A binder for the PTS EIIA type-2 domain-containing protein from Enterococcus faces a chemically mixed site, where a polar loop, several acidic side chains and an arginine lie alongside exposed hydrophobic residues. The binder here is a nanobody, numbered sequentially along its chain. All structures and binding outcomes are computed, with no experimental measurements behind them.

Target sequence: MNDNLIQLFSETEISNREEAYEFISSQLFSQGSAEALLLKHALYEREETGNIQIDEGVILPHIESELVNQSFVAIIQPKARIQYWSSEIANIELLIVILLSPNESEEGKHKIIDFMRKLADEEFVDRLKTIKTI

Starting nanobody: EVQLVESGGGLVQPGGSLTLSCAASGSFEVKIWDAWYRQAPGKKRELVAGIRTGGRTFYMDSVKGRFTISRDNAKNSVYLQMNSLRAEDTAVYYCAALLAGGPAIPQYWGQGTLVTVSS

At the start, the binder's CDR1 touches target Gln53, Ile54 and Arg117, while CDR2 meets the acidic Asp55, Glu122 and Asp126. CDR3 rests against target His62, Ile98 and Met116, and the framework reaches Glu48 and Asn51.

The first step puts valine in place of Thr53 and tyrosine in place of Arg56, and is predicted to diminish binding sharply. Thr53 only grazes target Ala120, whereas Arg56 forms salt bridges with target Asp55, Glu122 and Asp126. The variant cannot be placed reliably on the target. Losing the positive charge is the likelier cause, though the substitutions are not separated, and the starting design stays.

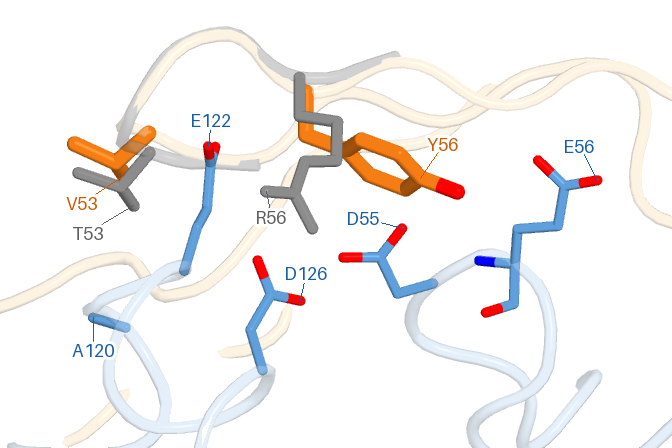
Tyrosine in place of Arg56 and valine in place of Thr53, overlaid on the earlier pose near target Asp55, Glu122 and Asp126, with old side chains gray, new ones orange and target residues blue. These views use one predicted model apiece and draw its polar contacts as dashes; only those that persist from model to model count as bonds in the text.

With arginine in place of Trp33 and tryptophan in place of Phe58, the design comes out far ahead in the prediction. Trp33 lies against target Gln53 and Ile54; arginine keeps the Ile54 contact and hydrogen-bonds to the backbone of Asn51 and Gln53. At binder position 58, the larger ring covers target Ile54 as well as Gln53 and Asp55, and binder Ile32 and Arg52 also gain contacts. Hydrogen-bond donors and a broad aromatic face plausibly complement this loop, and both substitutions are carried forward.

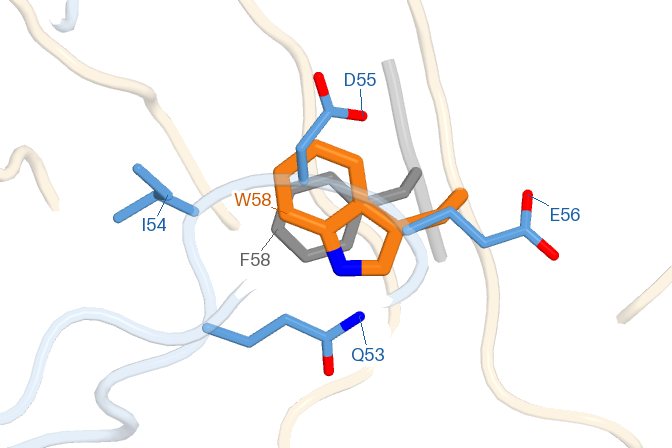
Tryptophan in place of Phe58, beside target Gln53, Ile54 and Asp55.

Valine in place of Pro103 is predicted to be harmless but brings no gain. Either side chain sets a small nonpolar surface of CDR3 against target Leu100, which may explain the tie. Proline stays.

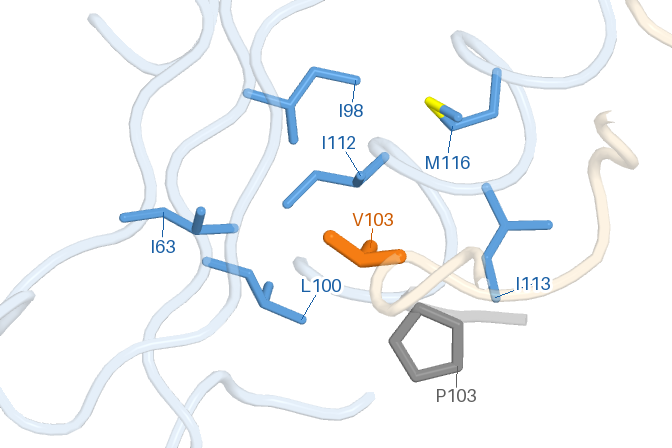
Valine in place of Pro103, near target Leu100, Ile113 and Met116.

Threonine in place of Arg52, in CDR2, is expected to enhance affinity. Arginine makes a salt bridge with target Asp55 and hydrogen bonds to the backbone of Ile54, Leu119 and Ala120. Threonine gives these up, remains against Asp55 and Glu122, and hydrogen-bonds to the latter. A short polar side chain may fit more easily, but the contacts alone do not explain the gain. Thr52 is retained.

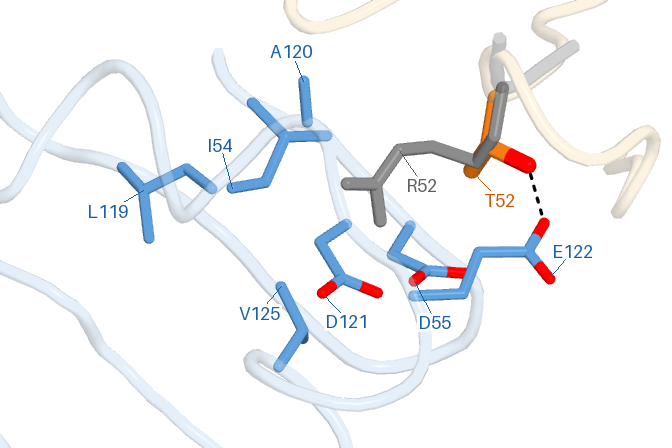
Threonine in place of Arg52, near target Asp55 and Glu122.

A step combining phenylalanine in place of Arg56, threonine in place of Gly102 and glutamate in place of Pro103 scores far below the best design so far. Phenylalanine touches target Glu56 but cannot reproduce the salt bridges to Asp55 and Asp126, and binder positions 52 and 56 both lose their hydrogen bonds with target Glu122. In CDR3, Glu103 gives up proline's packing against target Leu100 and Ile113, while Thr102 remains peripheral. Removing a cation from an acidic patch and adding an anion beside a nonpolar one could both contribute.

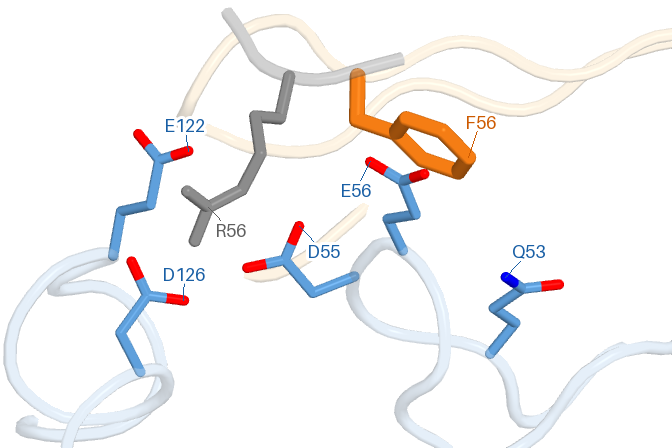
Phenylalanine in place of Arg56, near target Asp55, Glu56, Glu122 and Asp126.

Valine in place of Ala100, together with lysine in place of Ala104, is expected to reduce affinity greatly. Ala100 sits against target Met116 and Arg117, and Ala104 skims target His62, Glu64 and Leu100. Both substitutions add bulk to CDR3, but the variant yields no dependable structure to show which is at fault.

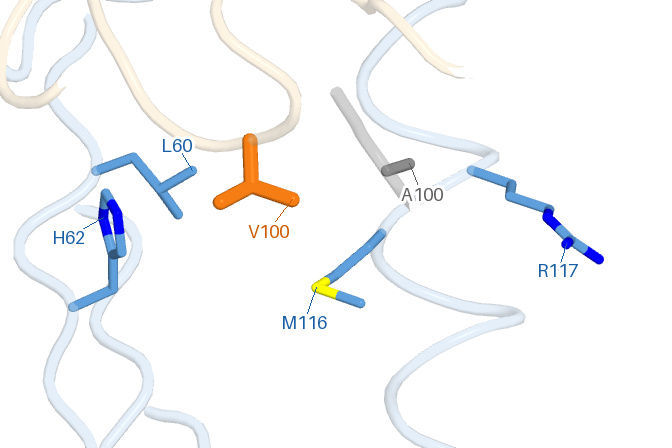
Valine in place of Ala100, overlaid on the earlier pose near target Met116 and Arg117.

Arginine in place of Thr52, with leucine in place of Ile105, comes out behind in the prediction. Arginine regains its salt bridge to target Asp55 but lacks threonine's hydrogen bond to Glu122. Leucine keeps contact with target Leu60, His62 and Met116 while losing Ile98. The result agrees with the earlier preference for Thr52, and neither substitution is kept.

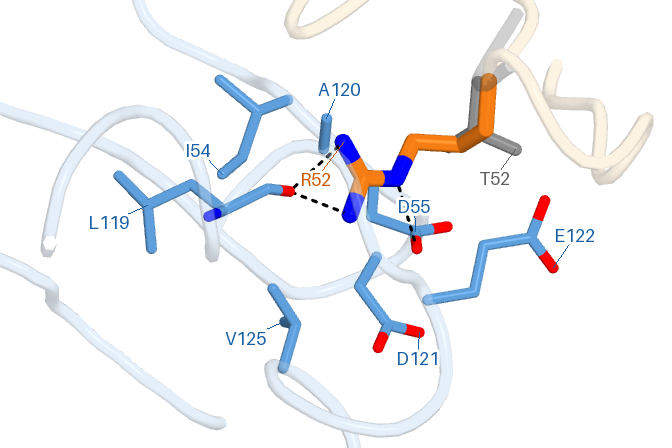
Arginine in place of Thr52, near target Asp55, Leu119 and Glu122.

The next step places asparagine in place of Val30, tyrosine in place of Lys31 and serine in place of Pro103, a combination predicted to be harmful. In CDR1, Asn30 makes closer contact with target Arg117, and position 31 still only brushes Ala120. Serine loosens the contact with target Leu100 and Ile113, while binder Gly55 and Arg56 lose their backbone hydrogen bonds to target Glu122. A polar residue may suit position 103 poorly, although its effect is not isolated.

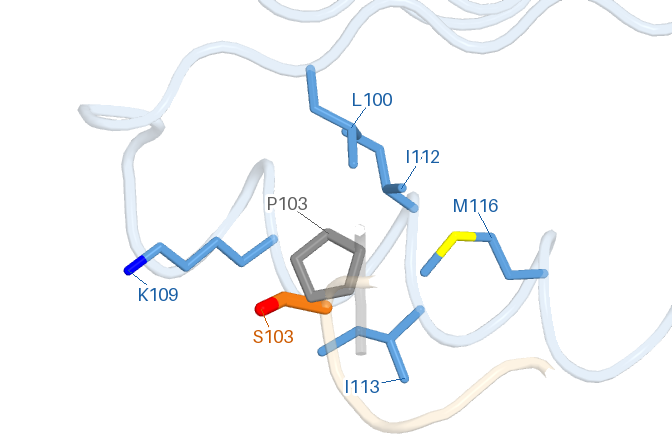
Serine in place of Pro103, near target Leu100, Ile113 and Met116.

On its own, lysine in place of Ala104 is predicted to diminish binding severely. Alanine makes only glancing contact with target His62, Glu64 and Leu100, yet with lysine no reliable binding arrangement emerges. There may be little room for a long, charged side chain. This substitution is enough to account for the earlier setback alongside Val100.

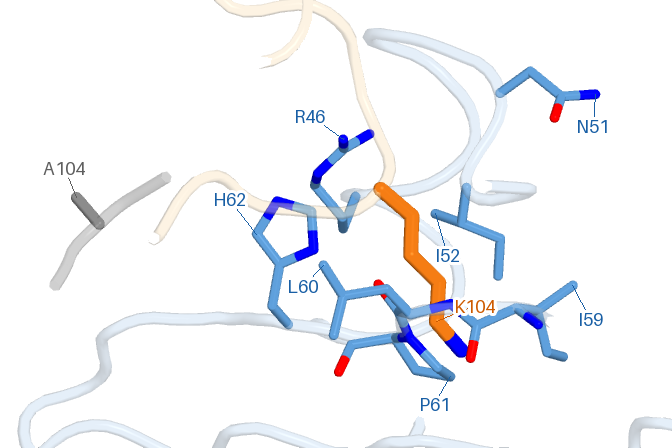
Lysine in place of Ala104, overlaid on the earlier pose near target Arg46, Leu60 and His62.

Glutamate in place of Ala100 scores below the best design so far. It gains a salt bridge with target Arg117 but loses alanine's contact with Met116. The nonpolar contact seems to be worth more than the ion pair, perhaps because a carboxylate must shed water to enter the interface.

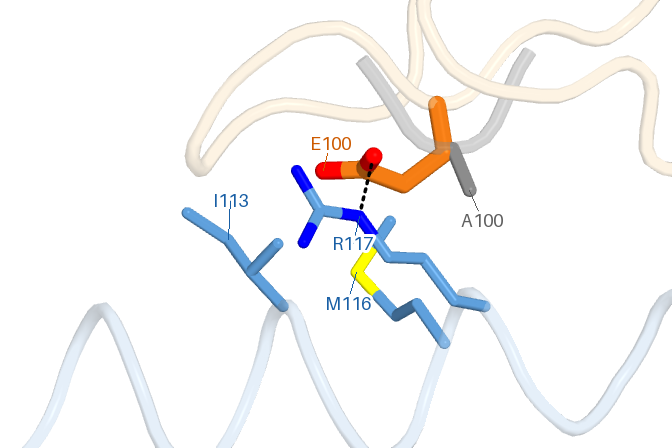
Glutamate in place of Ala100, beside target Met116 and Arg117.

Leucine in place of Ile105, now alone, leaves the prediction essentially unchanged. Both isomers contact target Leu60, His62 and Met116, so the lost contact with Ile98 appears dispensable. This points to Arg52 as the liability in the earlier pairing. Isoleucine stays.

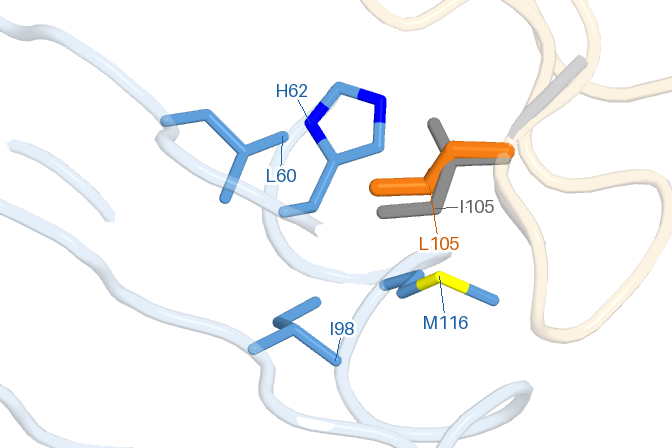
Leucine in place of Ile105, among target Leu60, His62, Ile98 and Met116.

Aspartate in place of Glu29, valine in place of Ala100 and glutamate in place of Gln107 are together predicted to boost binding. Asp29 preserves the salt bridge to target Arg117 and also packs against it. Val100 keeps both target Met116 and Arg117 in contact with a larger nonpolar side chain. Glu107, like the glutamine, touches the target only lightly, now also near Arg46. Elsewhere, the backbone of binder Ile105 gains a hydrogen bond to target His62. A closer fit around Arg117 may help, but no single substitution can take the credit, and all three are carried forward.

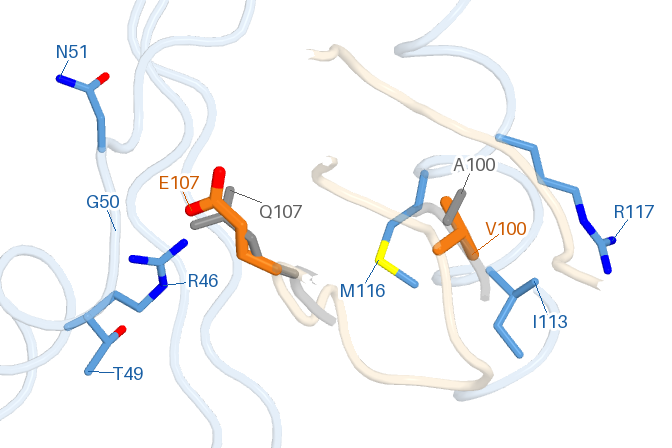
Valine in place of Ala100 and glutamate in place of Gln107, with target Arg46, Asn51, Met116 and Arg117.

With threonine in place of Asp34 and proline in place of Thr53, the design comes out far behind in the prediction. Position 34 has no lasting target contact either way, and position 53 merely shifts from grazing target Ala120 to grazing Glu122. The larger changes lie elsewhere: although binder Arg33 gains hydrogen bonds, Asp29 loses its salt bridge to target Arg117, and binder Val30 and Ile32 lose their packing. Altered loop shape is a plausible explanation.

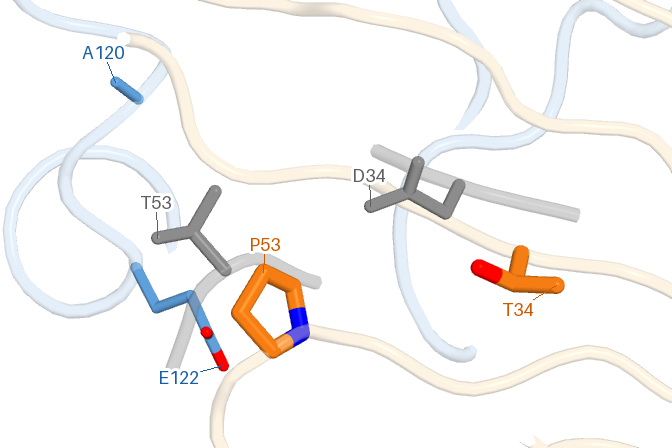
Proline in place of Thr53 and threonine in place of Asp34, with target Ala120 and Glu122.

Lysine in place of Ala104, tried on the updated design, is expected to reduce affinity markedly. Alanine brushes target Met116, whereas lysine brushes Glu64 and Leu100 without forming a salt bridge. Binder Pro103 loses its packing against target Leu100, and binder Arg56 loses contacts with target Glu56 and the Glu122 backbone. A new salt bridge from binder Glu107 to target Arg46 apparently cannot compensate.

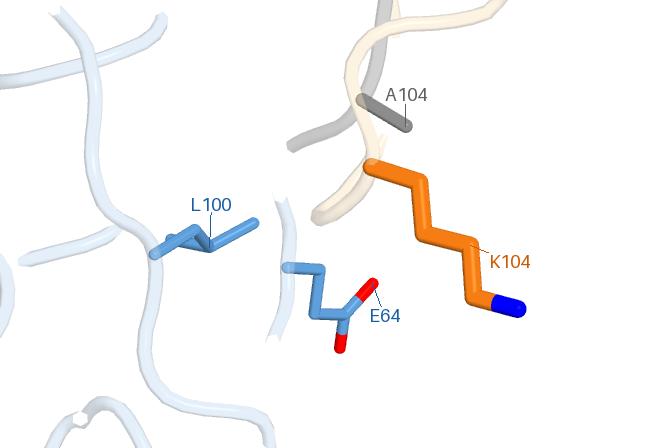
Lysine in place of Ala104, near target Glu64 and Leu100.

Tryptophan in place of Val30, serine in place of Arg33 and glutamine in place of Trp58 are jointly predicted to be very harmful. Trp30 rests on target Ala120 instead of Arg117. Ser33 and Gln58 scarcely reach target Gln53, giving up arginine's hydrogen bonds to the loop backbone and tryptophan's broad packing. Binder Leu47 also loses its contacts with target Asn51 and Glu88. The loosened hold on the target loop probably explains much of the decline.

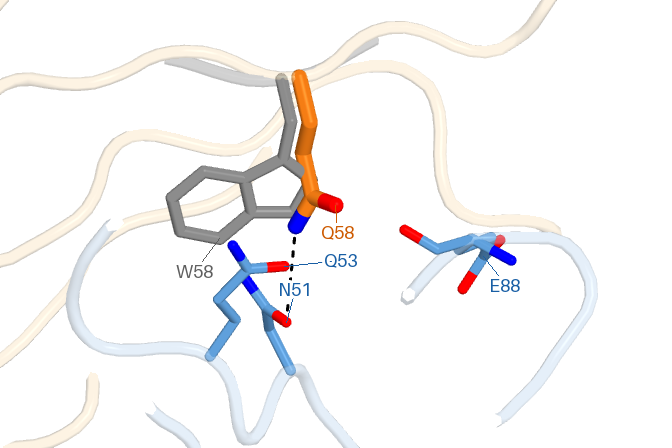
Glutamine in place of Trp58, with the old binder overlaid on the new pose near target Asn51, Gln53 and Glu88.

The best design overall carries Asp29, Arg33, Thr52, Trp58, Val100 and Glu107. It scores far above the start, and its interface is predicted with confidence.

Final nanobody: EVQLVESGGGLVQPGGSLTLSCAASGSFDVKIRDAWYRQAPGKKRELVAGITTGGRTWYMDSVKGRFTISRDNAKNSVYLQMNSLRAEDTAVYYCAALLVGGPAIPEYWGQGTLVTVSS

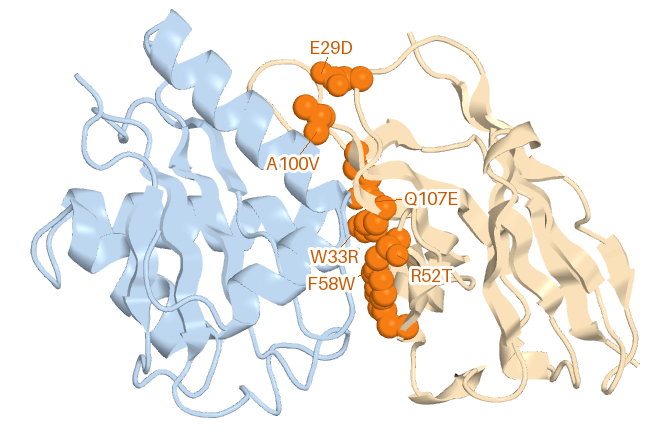
The whole final complex, with the target pale blue, the binder pale orange and side chains that differ from the start as orange spheres.

The predictions favor a binder that meets each part of this site with its own chemistry. Along the target loop from Asn51 to Asp55, they favor a long hydrogen-bond donor at binder position 33 together with a large aromatic at 58, supported by framework Tyr37 and Leu47. Facing target Asp55, Glu122 and Asp126, they favor arginine at 56, though it is only replaced in combinations, and threonine over another arginine at 52. Target Arg117 pairs with an acid at binder position 29. The surface around target Leu60, Leu100 and Met116 suits nonpolar side chains: alanine or valine at binder position 100, proline or valine at 103, and isoleucine or leucine at 105.

The predictions most clearly disfavor lysine at 104, where alanine serves well, and they also disfavor glutamate at 100. Evidence from combined substitutions further argues against uncharged aromatics at 56, polar residues at 103, smaller side chains at 33 and 58, and proline at 53 paired with threonine at 34.